# A nanobody against D-alanyl carrier protein, one mutation at a time

The target is D-alanyl carrier protein from Lactobacillaceae, and the binder is a nanobody. Residues are numbered sequentially along each chain as shown, not by an antibody scheme.

Target: MDTKTVVLNILEDLSGEDLSSNLDTELFDSAILDSMDTVQLVLELEEQLDVQIPVSEFNREDWKTPQLIINQVESLK

Starting binder: QVQLVESGGGLVQAGGSLRLSCAASGSISDFLAVGWYRQAPGKERELVAAIIGYDFEIYADSVKGRFTISRDNAKNTVYLQMNSLKPEDTAVYYCNFIRLYRDGGRRTPDVYWGKGTPVTVSS

This is the structural model for those sequences.
Amino acid sequence: MDTKTVVLNILEDLSGEDLSSNLDTELFDSAILDSMDTVQLVLELEEQLDVQIPVSEFNREDWKTPQLIINQVESLK
Amino acid sequence: QVQLVESGGGLVQAGGSLRLSCAASGSISDFLAVGWYRQAPGKERELVAAIIGYDFEIYADSVKGRFTISRDNAKNTVYLQMNSLKPEDTAVYYCNFIRLYRDGGRRTPDVYWGKGTPVTVSS
């Protein structure tokens, strides 16, 4: 399964929302994800996509939308 | 093990301010999420504010514009500046720190909670 599909499945599992048509949706200011969801997001991304996400890499401007998350995971591979 | 010590709670008049502190007994630099939750009597614990990474701040809608969270890794401390307090902010406030700890080949959550600090806002 490609990175985009895996990321979107994880986000849907956490948020209950299908974000495949809304890749630029802001995830955190809209309360779609809270802080516990975000920790689970990092865990699931690392496990399912075999990446490591250092604390210093996680920031709003690079992680706030589904598209940005896809881009970040792609760059960590 | 990391121990968390909360301080700064108490009784305050509506419109007033309080600053909560959560001091950790060790380094907090590897904590992915640091933040504050609160629980009012008869209600479920709810997120108030959190920092993801070092600067990604998240706030509950009910506190946006009034509360500010900050993270000081050098002092191993997280702060919550609470301004324009309202009676509905009355709750026990808990600090919460989460890091991902590698146990064998997989990372797992390592979750720490403070004991709570009561905040009462009188009308």

Every structure and every binding effect described here is computed, not measured.

## The third loop beside Leu43

What happens when the parent takes the mutation threonine 108 to valine, in the binder's third loop (CDR3)? It is predicted to be neutral, so the parent stays as it is. Thr108 has no steady contact with the target, and Val108 only grazes target Leu43. A small greasy side chain at the margin probably has too little to hold.

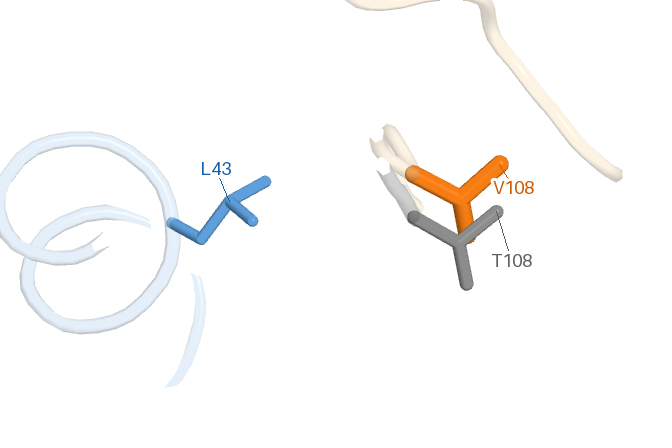
Threonine 108 to valine beside target Leu43, with the old side chain in gray, the new one in orange and the target in blue. These views use one predicted model apiece and draw its polar contacts as dashes; some don't hold up in repeat predictions, and the text doesn't count them.

## The second loop around Phe58

How does the second loop (CDR2) respond to glycine 53 to isoleucine together with phenylalanine 56 to glycine? Predicted binding is much weaker, and neither mutation is kept. In the parent, Phe56 packs against target Phe28, Phe58, Asn59 and Arg60, while Gly53 lightly touches Val55 and Phe58. The variant cannot be placed on the target with confidence. Losing a large aromatic side chain is a likely cause, but the added bulk at 53 may also matter, and this pair cannot separate them.

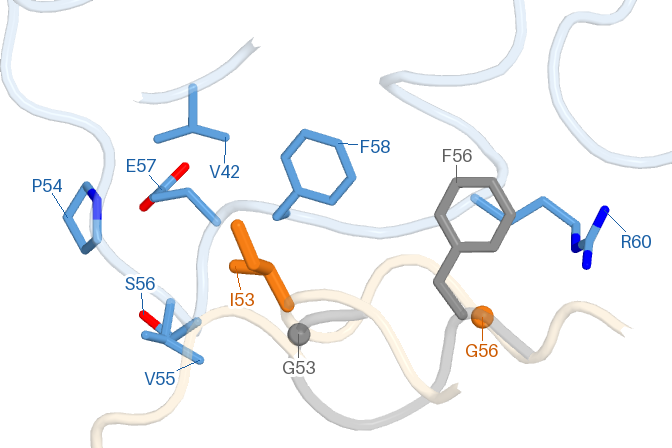
Phenylalanine 56 to glycine and glycine 53 to isoleucine, laid onto the earlier design's pose near target Val55, Phe58 and Arg60.

## The first loop over Val39 and Val42

Can the first loop (CDR1) accept leucine 32 to lysine, alongside arginine 102 to lysine in the third loop? This variant underperforms in silico, and the parent is retained. Leu32 packs against target Val39 and Val42, whereas Arg102 makes no notable target contact. With both mutations the modelled placement becomes unreliable. A charged lysine facing two valines is a plausible reason, though the pair leaves the blame shared.

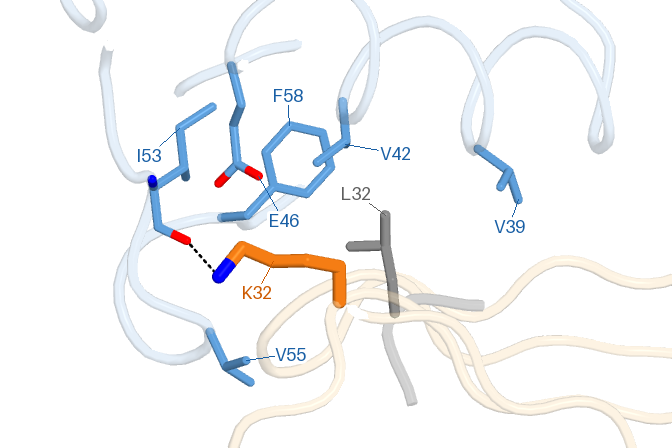
Leucine 32 to lysine near target Val39, Val42, Val55 and Phe58.

What if the same position stays greasy, with leucine 32 to isoleucine? The variant ranks level with the parent, which is left unchanged. Ile32 still packs against target Val39 and exchanges Val42 for Val55. The two side chains are similar in size and equally nonpolar, which probably explains the tie.

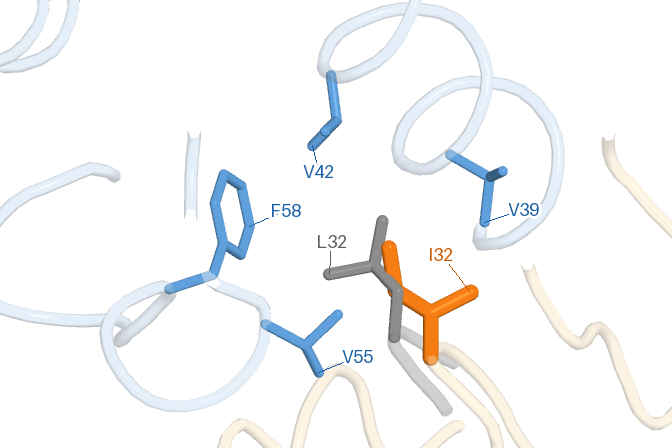
Leucine 32 to isoleucine near target Val39, Val42, Val55 and Phe58.

## The third loop along the acidic edge

Does it matter if asparagine 96 becomes arginine while arginine 106 becomes aspartate? Together they are predicted to be harmless, and the parent does not change. Arg96 gains a hydrogen bond to target Ser35, and binder Pro109 now packs against Val39. Against that, Asp106 lacks the light contact Arg106 had with Leu43 and Glu47, and binder Lys64 loses its hydrogen bond to the backbone of Asp29. Gains and losses may simply offset each other.

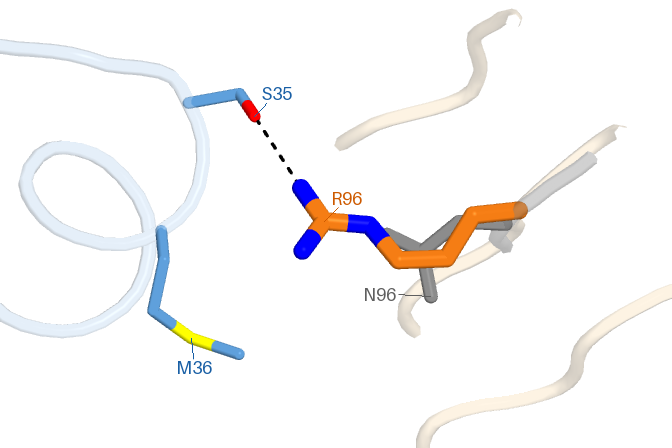
Asparagine 96 to arginine beside target Ser35 and Met36.

Would arginine 106 to lysine, which keeps the positive charge, read differently? Predicted binding is essentially unchanged, so Arg106 remains. Lys106 forms a salt bridge with target Glu47, where Arg106 had only brushed past it. The new pairing of opposite charges brings no predicted gain, perhaps because it sits at an exposed edge.

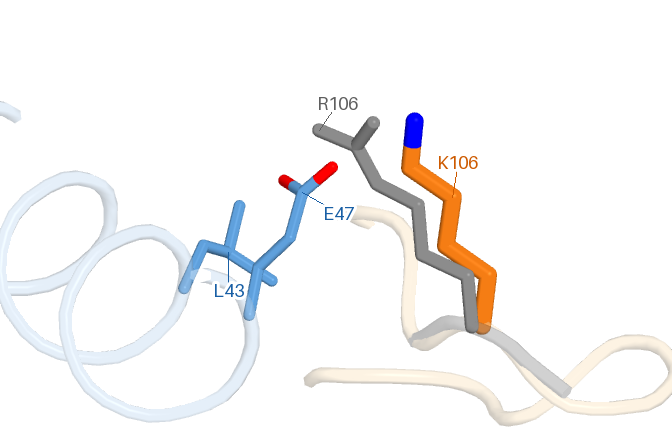
Arginine 106 to lysine beside target Leu43 and Glu47.

What follows from serine 29 to glutamate in the first loop plus arginine 107 to proline in the third? This variant outperforms the parent in silico, and both mutations carry forward. The contacts do not make the reason obvious. Arg107 gives up a salt bridge with target Glu46, and Pro107 only skims Leu43 and Glu46. However, binder Arg102 now forms a salt bridge with Glu46, so that charge is still answered. Glu29, like Ser29, merely grazes Val55. Lys64 loses its bond to the Asp29 backbone. Neither mutation can claim the gain alone.

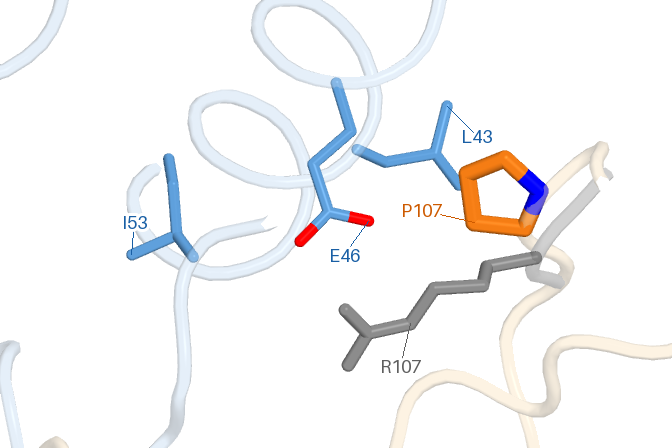
Arginine 107 to proline near target Leu43, Glu46 and Ile53.

With Arg102 now paired to Glu46, what does arginine 102 to histidine do? It is predicted to be neutral, and the parent keeps Arg102. His102 replaces the salt bridge with a hydrogen bond to target Glu46 and packs against Glu46 and Gln52, while binder Pro107 also packs against Glu46. One polar interaction seems to stand in for another.

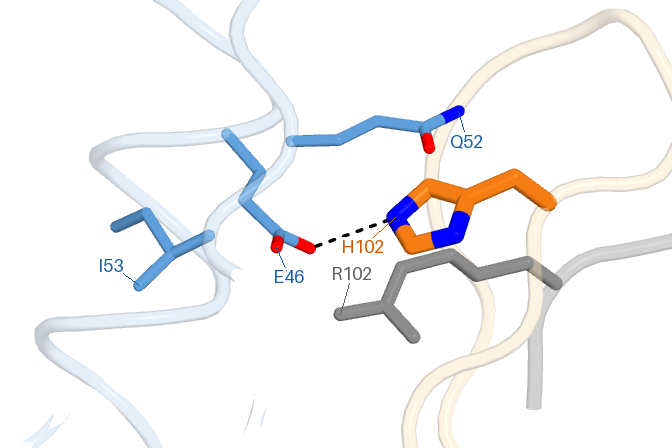
Arginine 102 to histidine near target Glu46, Gln52 and Ile53.

## The first loop revisited

Is the length of the acid at position 29 important, as tested by glutamate 29 to aspartate? The variant ranks about equal to the parent, and Glu29 stays. Both acids only graze target Val55. Their charge is the same and their contact slight, so a tie is unsurprising.

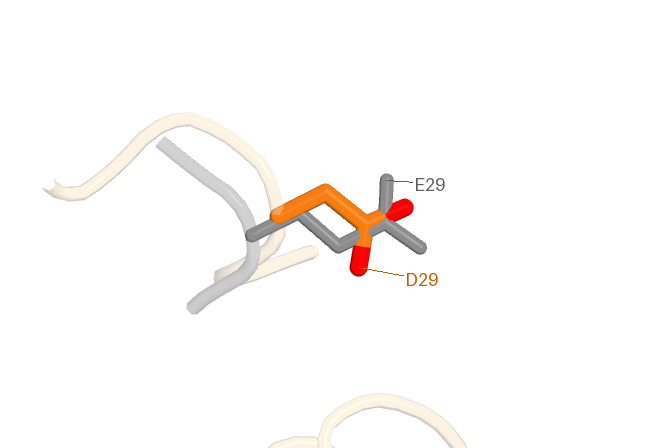
Glutamate 29 to aspartate, where no target residue is close enough to be drawn.

What does leucine 32 to lysine do by itself, without a change at 102? It is predicted to be strongly deleterious, and Leu32 is kept. The parent's leucine packs against target Val39 and Val42, but the lysine variant has no dependable modelled placement. In this parent, the single mutation is enough to cause the loss. Putting a charge against a nonpolar patch is the likely reason, and it agrees with the harmless swap to isoleucine.

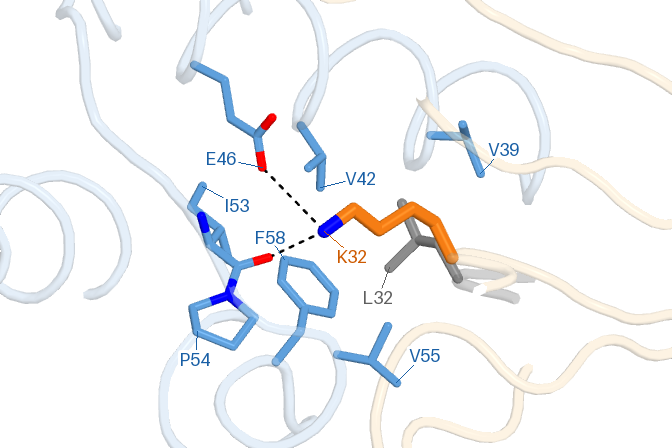
Leucine 32 to lysine, tested alone, near target Val39, Val42, Val55 and Phe58.

## The second loop between Ser35 and Arg60

How does the second loop tolerate isoleucine 52 to proline with phenylalanine 56 to leucine? Predicted binding is weaker, and the parent stands. Pro52 keeps only target Thr38 from a set that included Ser35 and Phe58. Leu56 holds on to Phe28, Phe58 and Arg60 but loses Asn59. Nearby, binder Tyr54 stops packing against Val55, and Glu57 loses its backbone hydrogen bond to Arg60. Smaller nonpolar contacts probably contribute, though the two mutations cannot be told apart.

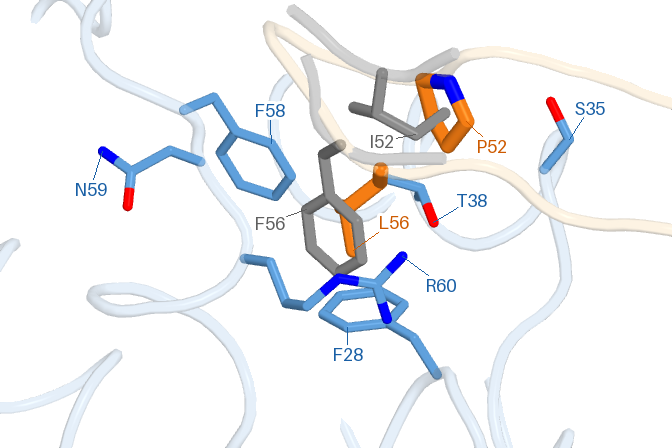
Phenylalanine 56 to leucine and isoleucine 52 to proline near target Ser35, Thr38, Phe58 and Arg60.

## Position 107, between Leu43 and Glu47

What does proline 107 to isoleucine change in the third loop? The variant ranks higher, and Ile107 joins the parent. Pro107 only skimmed target Leu43 and Glu46, whereas Ile107 packs against Leu43, Glu46 and Glu47, and its backbone hydrogen-bonds to Glu47. Binder Arg106 loses its salt bridge with Glu47, yet the larger nonpolar side chain appears to more than compensate.

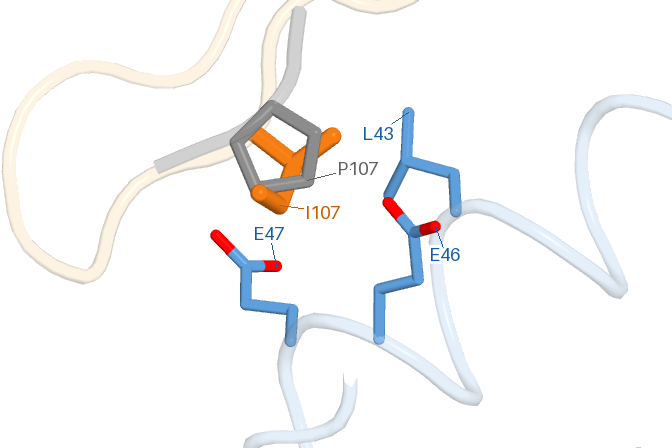
Proline 107 to isoleucine near target Leu43, Glu46 and Glu47.

And if isoleucine 107 becomes glutamate while tyrosine 54 in the second loop becomes serine? The pair is predicted to be harmful, and neither is adopted. Glu107 places a negative charge close to target Glu46 and Glu47, although its backbone bond to Glu47 survives. Ser54 loses Tyr54's packing against Val55 and Ser56, gaining hydrogen bonds to the backbone of Phe58. Repulsion between like charges and the loss of an aromatic side chain are both plausible causes.

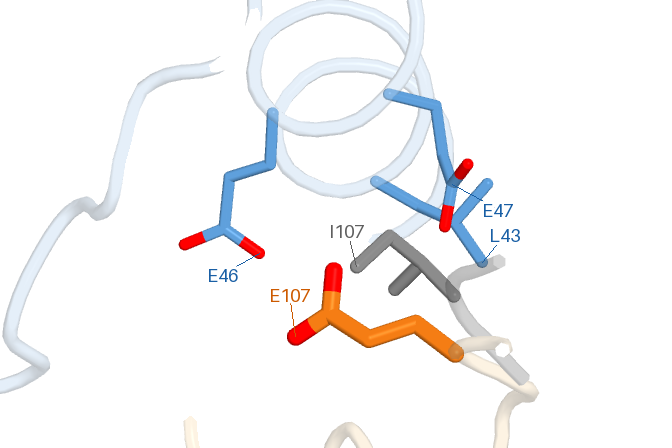
Isoleucine 107 to glutamate near target Leu43, Glu46 and Glu47.

## The first and second loops around Ser35

Is there room to enlarge the first loop with alanine 33 to valine? Predicted binding is stronger, and Val33 is carried forward. Ala33 barely reached target Val39, but Val33 packs against it. Binder Ile52 also gains Phe28 and Ser35, although Ile107 loses its backbone bond to Glu47. The extra nonpolar surface beside a valine is a reasonable explanation.

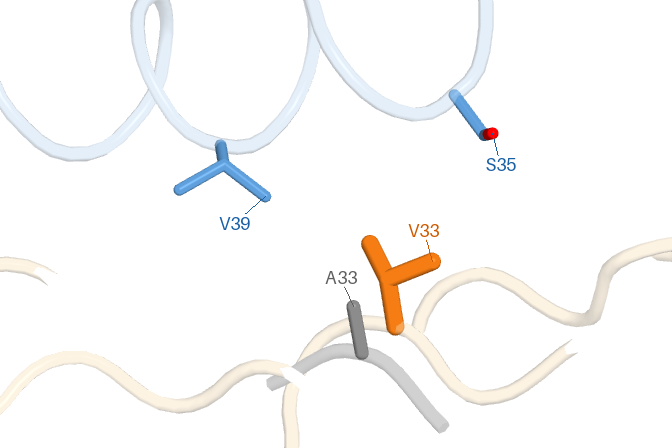
Alanine 33 to valine beside target Ser35 and Val39.

What do isoleucine 52 to leucine and glycine 53 to methionine do together? This variant ranks far lower, so the parent keeps Ile52 and Gly53. Leu52 loses target Thr38 and Phe58, which Met53 now packs against instead. Meanwhile binder Tyr54 loses Val55 and Phe56 loses Phe58. The larger side chain at 53 may be displacing its neighbors, but the paired design leaves that open.

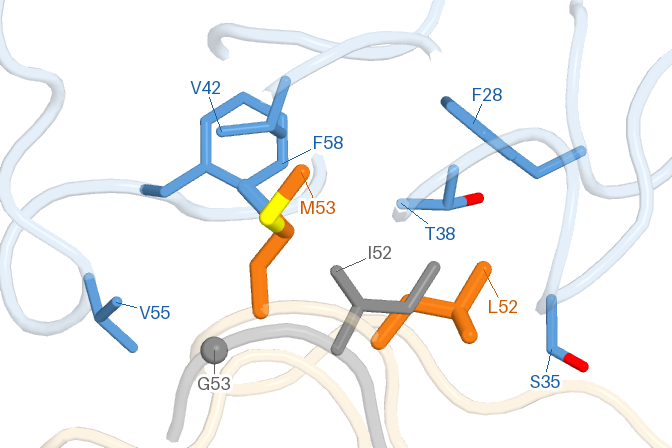
Isoleucine 52 to leucine and glycine 53 to methionine near target Phe28, Ser35, Thr38 and Phe58.

## The third loop against Val39 and Leu43

How does the third loop take leucine 100 to proline? It is predicted to be beneficial, and Pro100 enters the parent. It keeps target Leu43 and exchanges Val42 for Val39. Binder Leu32 additionally packs against Thr38 and Val55, while Ile107 no longer packs against Glu46. Better nonpolar contact by Leu32 may help, but the contacts explain the gain only in part.

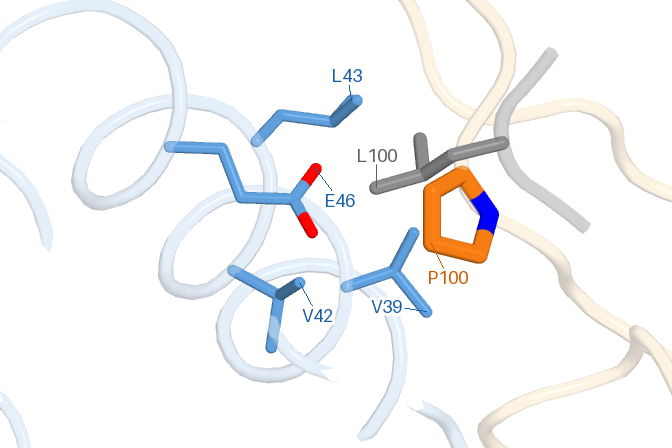
Leucine 100 to proline near target Val39, Val42, Leu43 and Glu46.

Can the design do without two isoleucines, with isoleucine 58 to asparagine and isoleucine 107 to glycine? Predicted binding holds steady, and the parent is not altered. Asn58 only grazes target Phe28, Asp29 and Arg60, and Gly107 barely meets Leu43. That is surprising given the earlier gain from Ile107. A new hydrogen bond from binder Arg102 to the backbone of Leu43 may compensate.

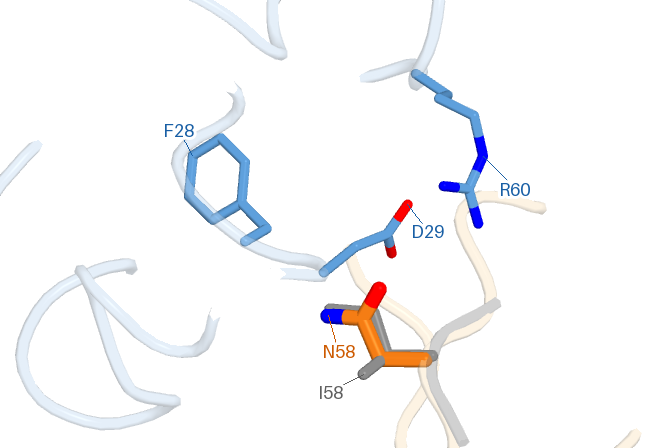
Isoleucine 58 to asparagine near target Phe28, Asp29 and Arg60.

## The second loop once more

Does polarity suit the second loop, with isoleucine 52 to tyrosine and phenylalanine 56 to glutamine? The variant underperforms in silico, and both original residues stay. Tyr52 keeps its nonpolar contacts and adds hydrogen bonds to target Ser35. Gln56 bonds to the backbone of Phe58 but loses packing against Phe58 and Lys64. Losing an aromatic side chain at 56 could outweigh the new bonds, though the pair does not prove it.

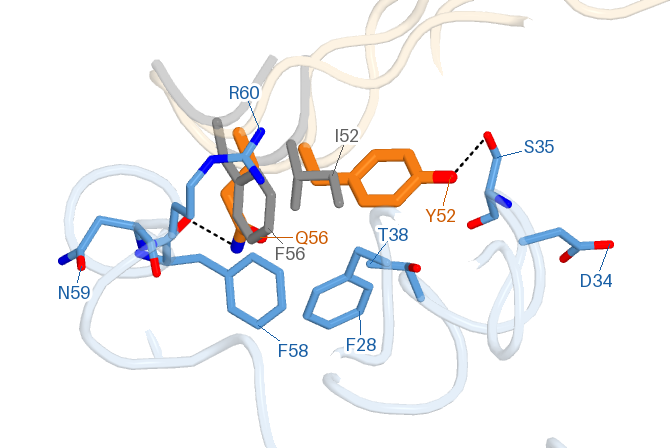
Phenylalanine 56 to glutamine and isoleucine 52 to tyrosine near target Ser35, Phe58, Asn59 and Arg60.

What about aspartate 55 to tryptophan, between Tyr54 and Phe56? It is predicted to be severely harmful, and Asp55 remains. Asp55 only grazes target Asn59, and Trp55 only grazes Ser56, so the listed contacts do not account for the size of the loss. The bulk of tryptophan may disturb its neighbors.

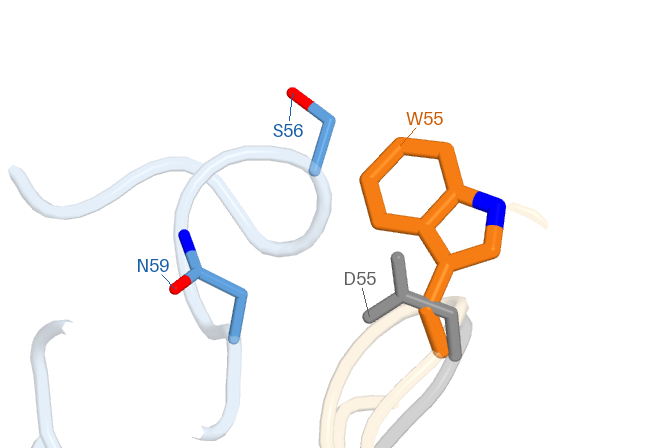
Aspartate 55 to tryptophan near target Ser56 and Asn59.

## The best design

The best design is therefore the parent with Glu29, Val33, Pro100 and Ile107. It ranks far above the starting binder, and its modelled interface is confident.

Final binder: QVQLVESGGGLVQAGGSLRLSCAASGSIEDFLVVGWYRQAPGKERELVAAIIGYDFEIYADSVKGRFTISRDNAKNTVYLQMNSLKPEDTAVYYCNFIRPYRDGGRITPDVYWGKGTPVTVSS

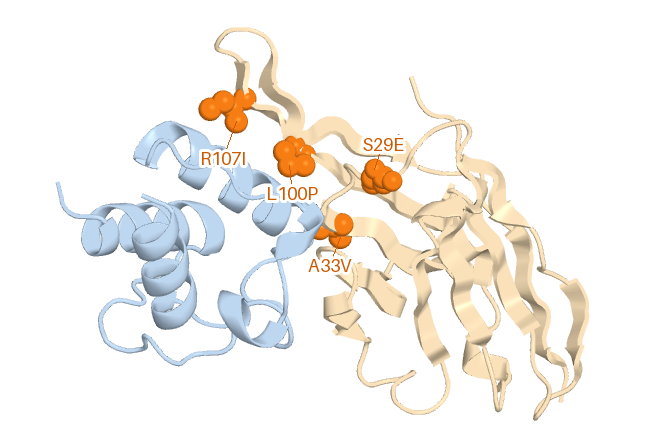
The whole final complex, with the target in pale blue, the binder in pale orange and the side chains that differ from the start as orange spheres.

## What this target wants from a binder

The predictions favor a nonpolar first loop over target Val39, Val42 and Val55. Position 32 accepts leucine or isoleucine but not lysine, and valine at 33 improves on alanine.

In the second loop, the predictions favor keeping Ile52, Gly53, Tyr54 and Phe56 around target Phe28, Ser35, Thr38, Val55 and Phe58. Every variant that changes them ranks lower, but always in pairs, so the share of each is uncertain. Tryptophan at 55 is best avoided, on its own evidence. Asparagine at 58 looks tolerable, though it was tested only beside another mutation.

In the third loop, proline at 100 is favored against Val39 and Leu43. Isoleucine at 107 improves on proline, yet the harmless pair containing glycine suggests it is not indispensable later. Glutamate there is a poor bet beside Glu46 and Glu47, with the caveat that Tyr54 changed too. Polar or charged side chains at 102 and 106 can engage those acids, but swapping one such partner for another brings no predicted gain.